Nanobody design against a Streptomyces polyketide synthase

Target, a polyketide synthase sequence from an unclassified Streptomyces: MSSNIHPHSQEGLEAWLAEQIATHVGVPSGQILPDVDFADHGLESVSAFVLCGDIETYLDLAIEPTAAWDHPTVRALAQYLRGQLDLRDGPELSGLGSAKDHGGAGS

Starting nanobody, numbered sequentially along the chain: EVQLQASGGGFVQPGGSLRLSCAASGATSSFYIHGWFRQAPGKEREFVSAIVLGGGETHYYADSVKGRFTISRDNSKNTVYLQMNSLRAEDTATYYCAWDRSKTISRGFDYWGQGTQVTVSS

Predicted structure:
Amino acid sequence: MSSNIHPHSQEGLEAWLAEQIATHVGVPSGQILPDVDFADHGLESVSAFVLCGDIETYLDLAIEPTAAWDHPTVRALAQYLRGQLDLRDGPELSGLGSAKDHGGAGS
Amino acid sequence: EVQLQASGGGFVQPGGSLRLSCAASGATSSFYIHGWFRQAPGKEREFVSAIVLGGGETHYYADSVKGRFTISRDNSKNTVYLQMNSLRAEDTATYYCAWDRSKTISRGFDYWGQGTQVTVSS
Repeated sequence: MSSNIHPHSQEGLEAWLAEQIATHVGVPSGQILPDVDFADHGLESVSAFVLCGDIETYLDLAIEPTAAWDHPTVRALAQYLRGQLDLRDGPELSGLGSAKDHGGAGS
Repeated sequence: EVQLQASGGGFVQPGGSLRLSCAASGATSSFYIHGWFRQAPGKEREFVSAIVLGGGETHYYADSVKGRFTISRDNSKNTVYLQMNSLRAEDTATYYCAWDRSKTISRGFDYWGQGTQVTVSS
């Protein structure tokens, strides 16, 4: 996990989610693999609801509390969240990174 | 064997209120999740609200119903309620209660009730 990635990019969301899930299951975050189902990591149903609430707080974003059932891997959930941020912020806002070229988010 | 019965649906005008009930027969088991889902014709079933037990009692709501719906539980009657206020046409659906006993996230809820129809029309 790189500390230099943009926090709300796909990679940043994956890193943040892996950390939250690792905390819930009691392992180092490097053991949370992006393409492994949360069930196979042993994530509890209570923890899946808590995670979705934490996501809403972290991103200031409304999502269904059952999102982890619908998007059951770190990569899938991060991809869903990135898409939801794009819908909330619109293309102009999603291009507002610090980079000189906003094309990645703003194209 | 646990059986869930959802009731309390009906016809109501926009802005109106309904209270749904989900009662369990034969239920003495612990459940971690007591949920409400809904399905409109031609649409997928969607989450509405849940009570989650685990170190306490926490209530969850879909964004579309926050501030309008309130979930509550009467453990002495093995019954969960959904108070639905400020109803809108898009709330029209069959409402299902579902309870889950699984501690680990699963591929669905263990028990589902028969639905109760809510119709909101002007």

All structures and effects on binding described here were computed, and none was measured in an experiment.

Design 1. Ser102His + Ile105Tyr changed CDR3 of the starting nanobody, the first reference. Ser102 grazed target Ser45, while Ile105 filled a hydrophobic pocket formed by target Phe38, Ala39, Leu43, Ala48, Ala68 and Trp69. The model judged the variant less likely to bind and could not place it reliably. Tyrosine's hydroxyl may have suited the nonpolar pocket poorly, though the histidine could also have contributed.

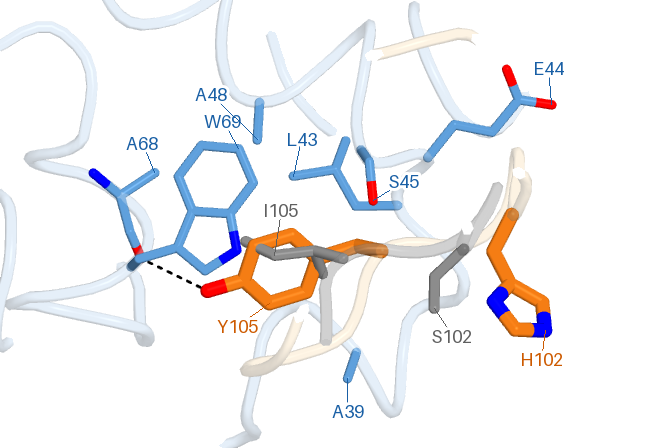
Ile105Tyr and Ser102His near target Leu43, Ser45 and Trp69, with old side chains gray, new ones orange and target residues blue. Throughout, dashed lines are the polar contacts of just the one model drawn; the text counts only contacts that most of the models share.

Design 2. Gly54Asp + Ile105Met replaced a CDR2 glycine that brushed target Val46, along with the isoleucine in the pocket. By the model, this design was much more likely to bind, and it became the reference. Asp54 reached target Val50, and Met105 kept the same pocket partners and backbone hydrogen bond to target Leu43. Binder Ser102 and Asp63 gained hydrogen bonds to target Ser45 and Glu64, respectively. Flexible methionine may have fitted better than branched isoleucine, but neither replacement was tested alone.

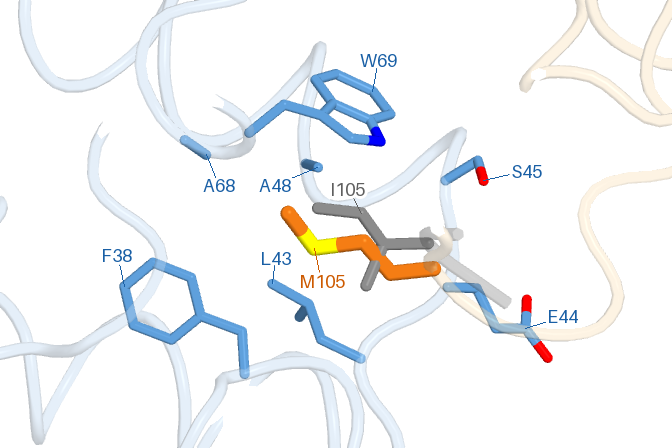
Ile105Met among target Phe38, Leu43, Ala48, Ala68 and Trp69.

Design 3. Asp54Ser + Lys103Arg + Thr104Phe altered the residue resting on target Val50 and two that skimmed the target's Leu43–Ser45 stretch. The predicted likelihood of binding fell. Ser54 lost the Val50 contact, the larger CDR3 side chains gained nothing, and binder Ser106 lost its backbone hydrogen bond to target Trp69. Either loss could have mattered.

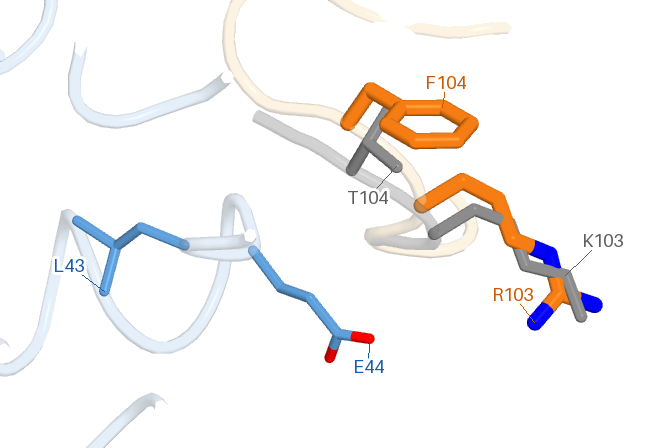
Thr104Phe and Lys103Arg beside target Leu43 and Glu44.

Design 4. In His34Met + Leu53Trp, the CDR1 histidine had no stable target contact and the CDR2 leucine only grazed target Val46. The result was far less likely to bind, by the model, and had no dependable binding pose. Direct contacts did not explain this; His34 may have supported the nanobody's own loops.

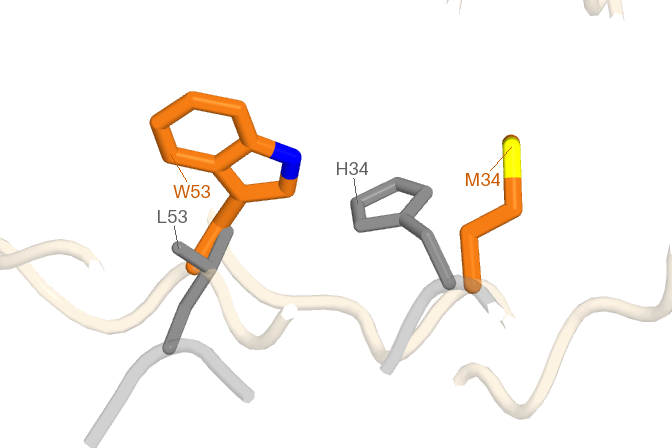
Leu53Trp and His34Met laid onto the earlier design's pose, with no target residue close enough to draw.

Design 5. Lys103Ser + Thr104Gly + Met105Phe replaced two residues in light contact near target Glu44, together with the pocket methionine. Binding became less likely in the model. Phe105 kept all of methionine's contacts, Ser103 lost touch with the target, and Gly104 remained marginal. A looser loop or a less adaptable ring in the pocket might have been responsible.

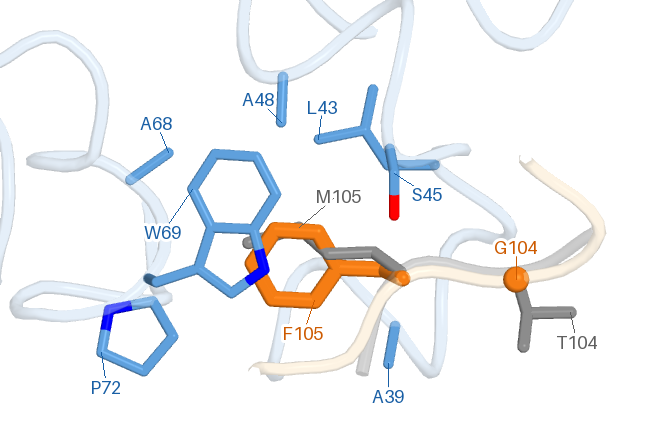
Met105Phe and Thr104Gly near target Leu43, Ser45, Trp69 and Pro72.

Design 6. Ile33Leu + Val52His + Ser106Leu touched all three CDRs. Ile33 lay against target Ser45, Val46 and Phe49, Val52 shared the last two, and the backbone of Ser106 bonded to target Trp69. The model rated binding much less likely and settled on no clear pose. The nonpolar patch at target Val46 and Phe49 may have needed the compact shapes of isoleucine and valine.

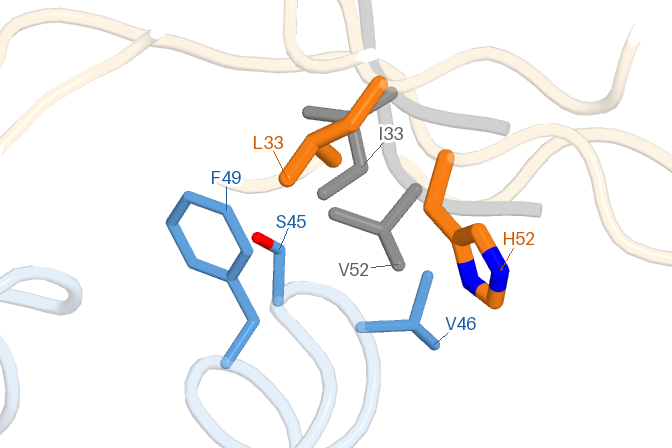
Ile33Leu and Val52His against target Ser45, Val46 and Phe49.

Design 7. Leu53Ala + Thr104Ile changed two peripheral residues, one just reaching target Val46 and the other target Leu43, Glu44 and Ser45. The predicted chance of binding dropped sharply. Ile104 leaned on Glu44, and Ala53 made no lasting contact. Binder Ile33 lost target Val46, while binder Phe47 and Ala50 lost target Phe49, suggesting that the nanobody had eased away from the hydrophobic patch.

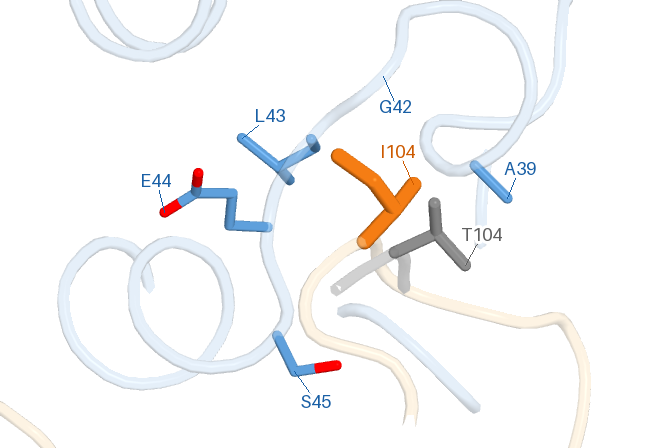
Thr104Ile near target Gly42, Leu43, Glu44 and Ser45.

Design 8. Ser102Asp + Lys103Arg + Met105Phe replaced a serine hydrogen-bonded to the backbone of target Ser45 and Val46, a lysine grazing target Glu44, and the pocket residue. This combination was less likely to bind, by the model. Phe105 additionally reached target Pro72, but Asp102 made neither of serine's bonds, and binder Asp63 lost its bond to target Glu64. The deeper reach apparently did not offset the lost polar contacts.

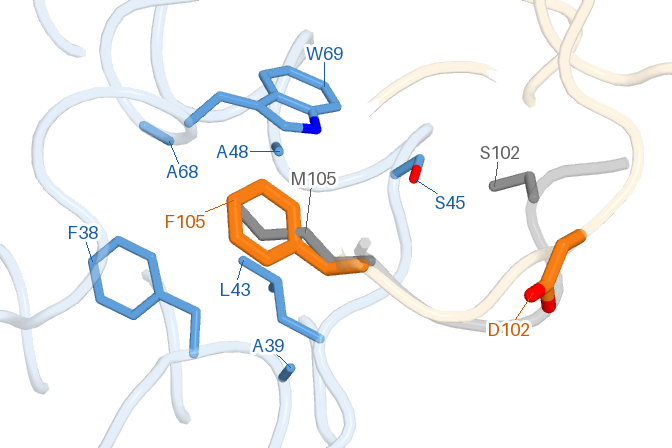
Met105Phe and Ser102Asp near target Phe38, Leu43, Ser45 and Trp69.

Design 9. Ile33Met + Met105Tyr changed both hydrophobic sites, the residue on target Val46 and Phe49 and the one in the pocket. The model found the design much less likely to bind and gave it no reliable position. This echoed the earlier Tyr105 variant, consistent with a pocket that disfavored a hydroxyl, although Met33 may have shared the blame.

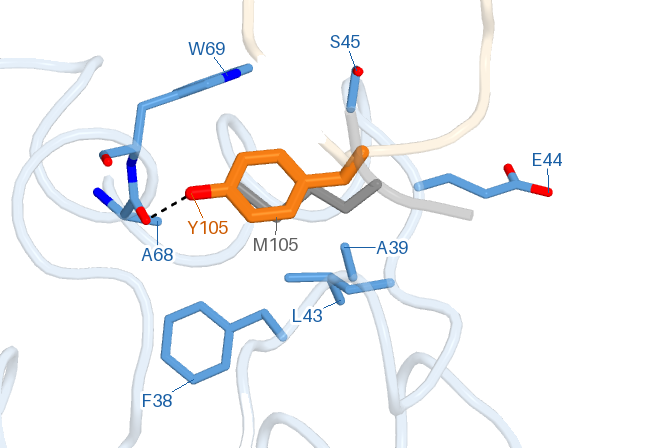
Met105Tyr among target Phe38, Ala39, Leu43, Ala68 and Trp69.

Design 10. Ser102Thr + Lys103Asp + Arg107Lys involved the serine bonded to the target backbone, the lysine near target Glu44, and an arginine without steady contact. A large fall in the modelled likelihood of binding followed. Thr102 touched target Val46 without serine's hydrogen bonds, and Lys107 stayed unengaged. Asp103 formed a backbone bond with target Ser45, but its negative charge was probably unwelcome near Glu44.

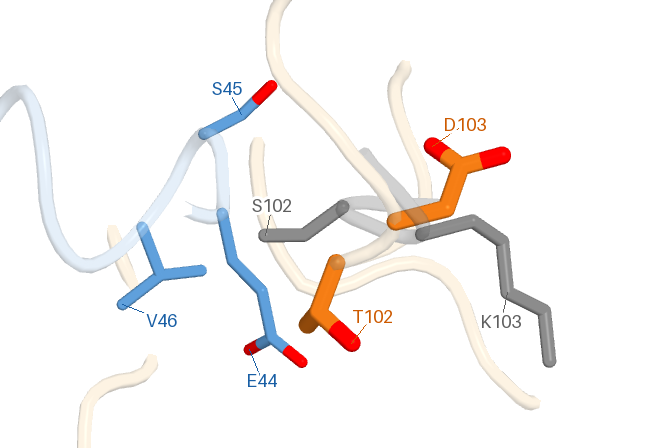
Ser102Thr and Lys103Asp beside target Glu44, Ser45 and Val46.

Design 11. Leu53Trp + Thr58Leu + Thr104Glu changed three outlying residues: Leu53 brushed target Val46, Thr58 had no stable contact, and Thr104 skimmed target Leu43 to Ser45. The model considered this design more likely to bind, making it the new reference. The new side chains only grazed target Val46, Val50 and Ser45, respectively. However, binder Lys103 and Lys66 gained salt bridges to target Glu44 and Glu56, while binder Asp100 and Ser102 lost hydrogen bonds around target Ser45. The benefit was probably indirect, through a repositioned interface. Trp53 was tolerated here, casting suspicion on His34Met in design 4.

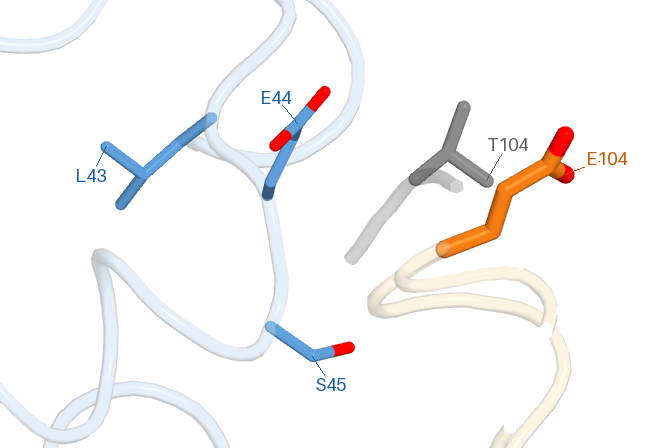
Thr104Glu near target Leu43, Glu44 and Ser45.

Design 12. Ile33Ser + Ser106Thr replaced the isoleucine covering target Ser45, Val46 and Phe49 and a serine now just touching target Ala39. Binding was predicted to be far less likely, and the pose became uncertain. A small, polar Ser33 presumably left the hydrophobic patch poorly covered.

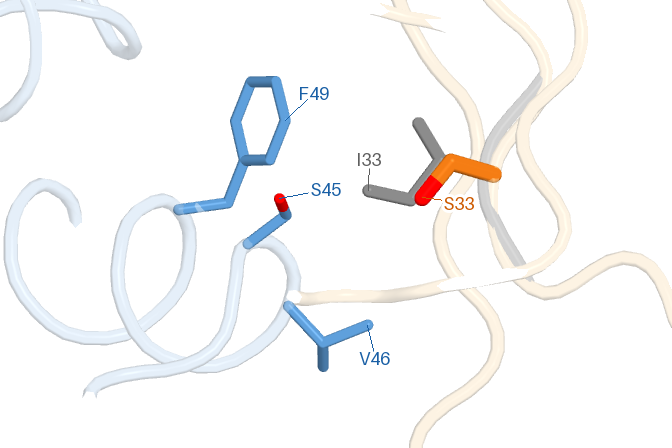
Ile33Ser laid onto the earlier design's pose, by target Ser45, Val46 and Phe49.

Design 13. Ile33Val + Lys103Arg + Ser106Ile altered those same two positions and the lysine, which bridged to target Glu44, touched target Val46 and held target Ser45 through its backbone. By the model, the chance of binding declined steeply. Val33 retained only target Phe49, and Arg103 made no salt bridge. Ile106 entered the pocket, while binder Met105 lost its backbone bonds to target Ser45 and Trp69. A second hydrophobic residue seemed to have pulled CDR3 out of register.

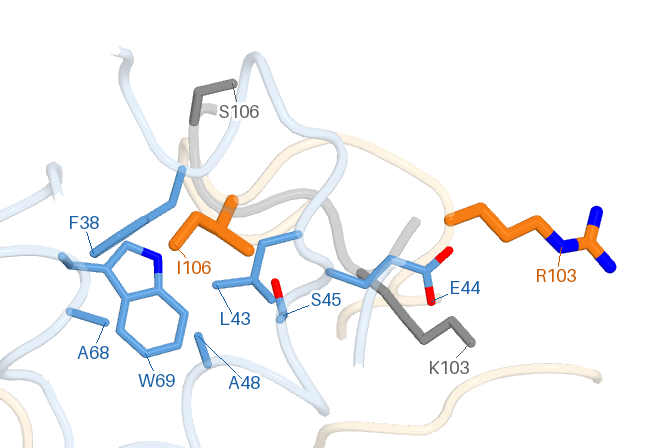
Ser106Ile and Lys103Arg near target Phe38, Leu43, Glu44 and Trp69, with the old binder laid onto the new pose.

Design 14. Val52Pro + Asp54Glu changed the CDR2 pair that together covered target Val46, Phe49 and Val50. The variant came out much less likely to bind in the model. Neither new residue kept a stable contact, and binder Lys103 lost target Val46. Proline may have distorted the loop, obscuring any effect of the longer acid.

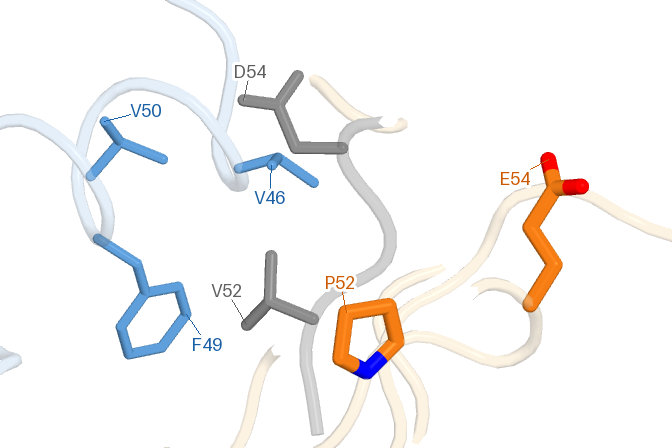
Val52Pro and Asp54Glu near target Val46, Phe49 and Val50.

Design 15. Tyr32Phe + Lys103Phe replaced a CDR1 tyrosine at the edge of target Val46 and the lysine paired with target Glu44. The model made this design less likely to bind. Phe32 sat much as tyrosine had, whereas Phe103 kept only a backbone-to-backbone bond with target Ser45. Losing the salt bridge was a plausible cause.

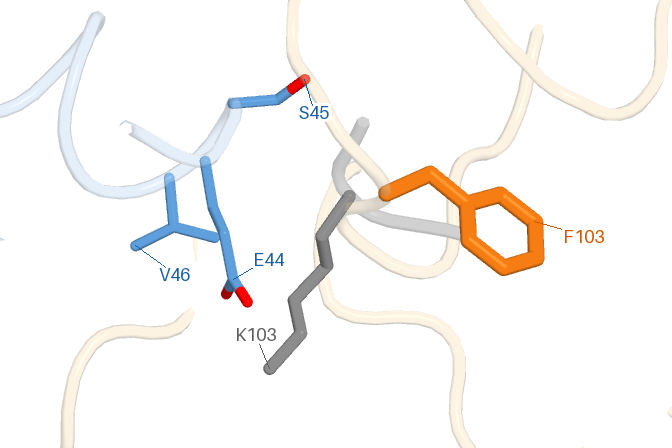
Lys103Phe beside target Glu44, Ser45 and Val46.

Design 16. Tyr32Arg + Leu58Trp + Ser106Arg changed residues lightly touching target Val46, Val50 and Ala39, respectively. Modelled binding became far less likely. Arg32 bridged to target Glu44 and contacted Val46, but binder Lys103 lost both interactions. Trp58 had no steady partner, and the backbone of Arg106 bonded to target Trp69. The new Arg32 appeared to compete with the lysine rather than reinforce it.

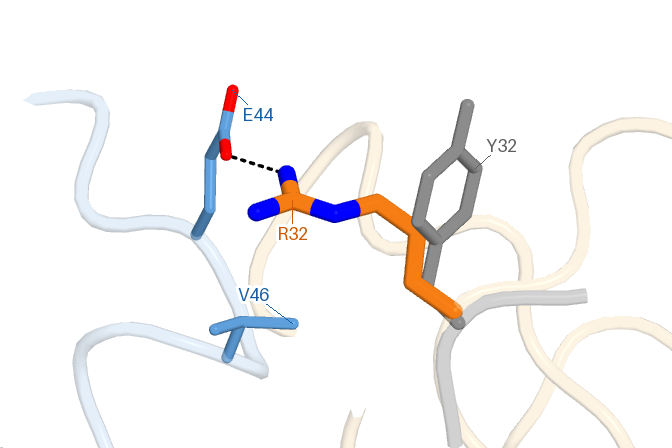
Tyr32Arg beside target Glu44 and Val46.

Design 17. Tyr32Met + Val52Phe + Leu58Arg replaced the valine on target Val46 and Phe49, plus two residues grazing target Val46 and Val50. This set was much less likely to bind, according to the model. Met32 lost contact, and both Phe52 and Arg58 reached Val50. Binder Asp54 lost that partner, and binder Lys103 lost its salt bridge, suggesting that the added bulk displaced existing contacts.

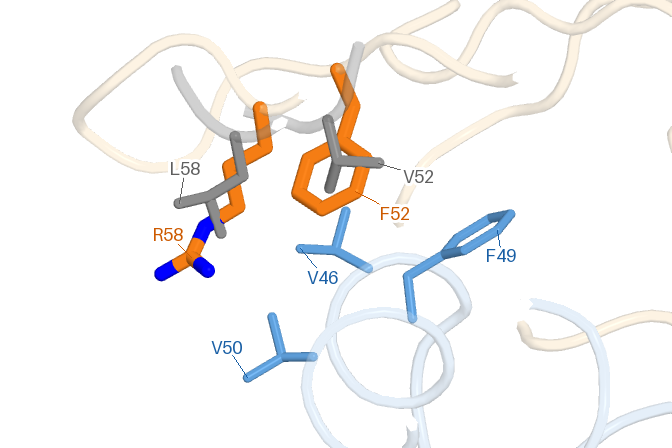
Val52Phe and Leu58Arg near target Val46, Phe49 and Val50.

Design 18. Val52Phe + Lys103Met + Glu104Ser changed the same valine, the lysine bridging to target Glu44, and a glutamate brushing target Ser45. The model put the likelihood of binding far below the reference's. Phe52 again reached target Val50, apparently crowding out binder Asp54. Met103 and Ser104 made backbone bonds to Ser45, but uncharged methionine could not replace the salt bridge.

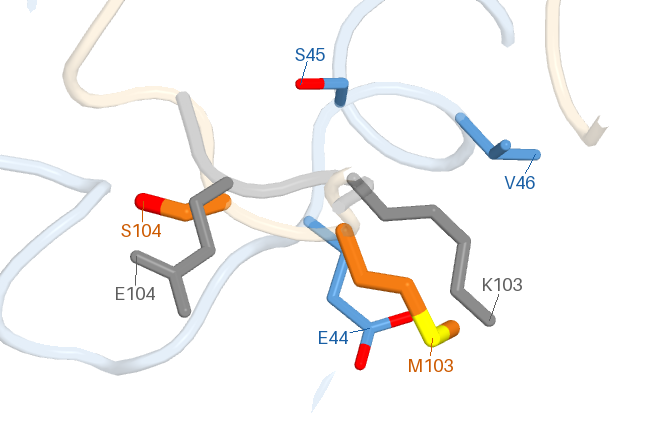
Lys103Met and Glu104Ser near target Glu44, Ser45 and Val46.

Design 19. Ala50Ser + Asp54Val replaced the CDR2 alanine against target Phe49 and the aspartate against target Val46 and Val50. The outcome was a design much less likely to bind, by the model. Both new residues kept those partners, yet binder Lys103 lost its salt bridge and a backbone bond with target Ser45. A hydroxyl beside Phe49 or an altered CDR2 turn may have shifted the fit, though local contacts did not show why.

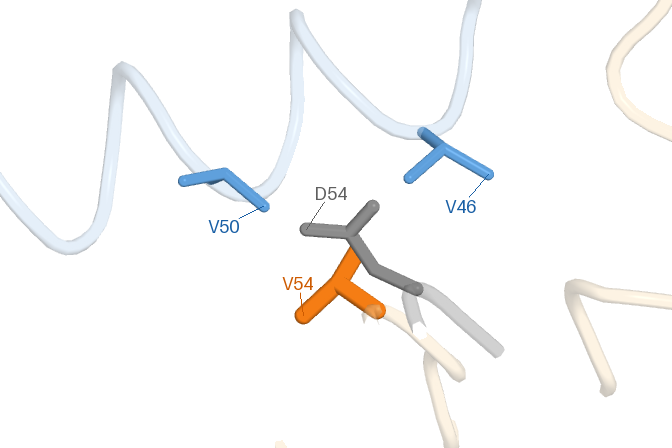
Asp54Val against target Val46 and Val50.

The best overall was design 11, carrying Leu53Trp + Gly54Asp + Thr58Leu + Thr104Glu + Ile105Met. It had a confidently predicted interface and was far more likely to bind than the start, by the model.

Final nanobody: EVQLQASGGGFVQPGGSLRLSCAASGATSSFYIHGWFRQAPGKEREFVSAIVWDGGELHYYADSVKGRFTISRDNSKNTVYLQMNSLRAEDTATYYCAWDRSKEMSRGFDYWGQGTQVTVSS

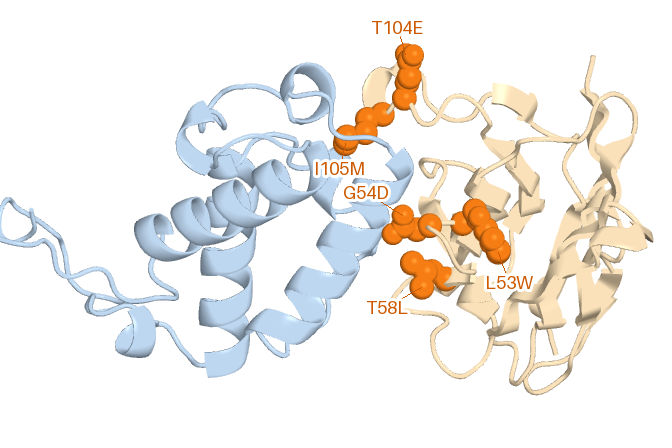
The final complex, with the target pale blue, the binder pale orange and side chains that differ from the start as orange spheres.

Because replacements always came in groups, the preferences at single positions remained inferences. The predictions favored a flexible, nonpolar residue at binder position 105, with methionine filling the pocket of target Phe38, Ala39, Leu43, Ala48, Ala68 and Trp69. They also favored compact hydrophobic side chains, binder Ile33, Ala50 and Val52, over the patch at target Val46 and Phe49, with Asp54 extending coverage to target Val50. Lysine suited binder position 103, pairing with target Glu44 while its backbone held target Ser45.

The framework contributed too, although it was never varied. Binder Phe47 and Tyr60 lay against target Phe49 and Pro65, binder Asp63 bonded to target Glu64, and binder Lys66 paired with target Glu56.

On the binder, the predictions argued against aromatic residues at 105, especially tyrosine, and against reshaping 33 or 52 or replacing Lys103, even with arginine. They also disfavored neighbors that competed for an occupied site, such as isoleucine at 106 or arginine at 32.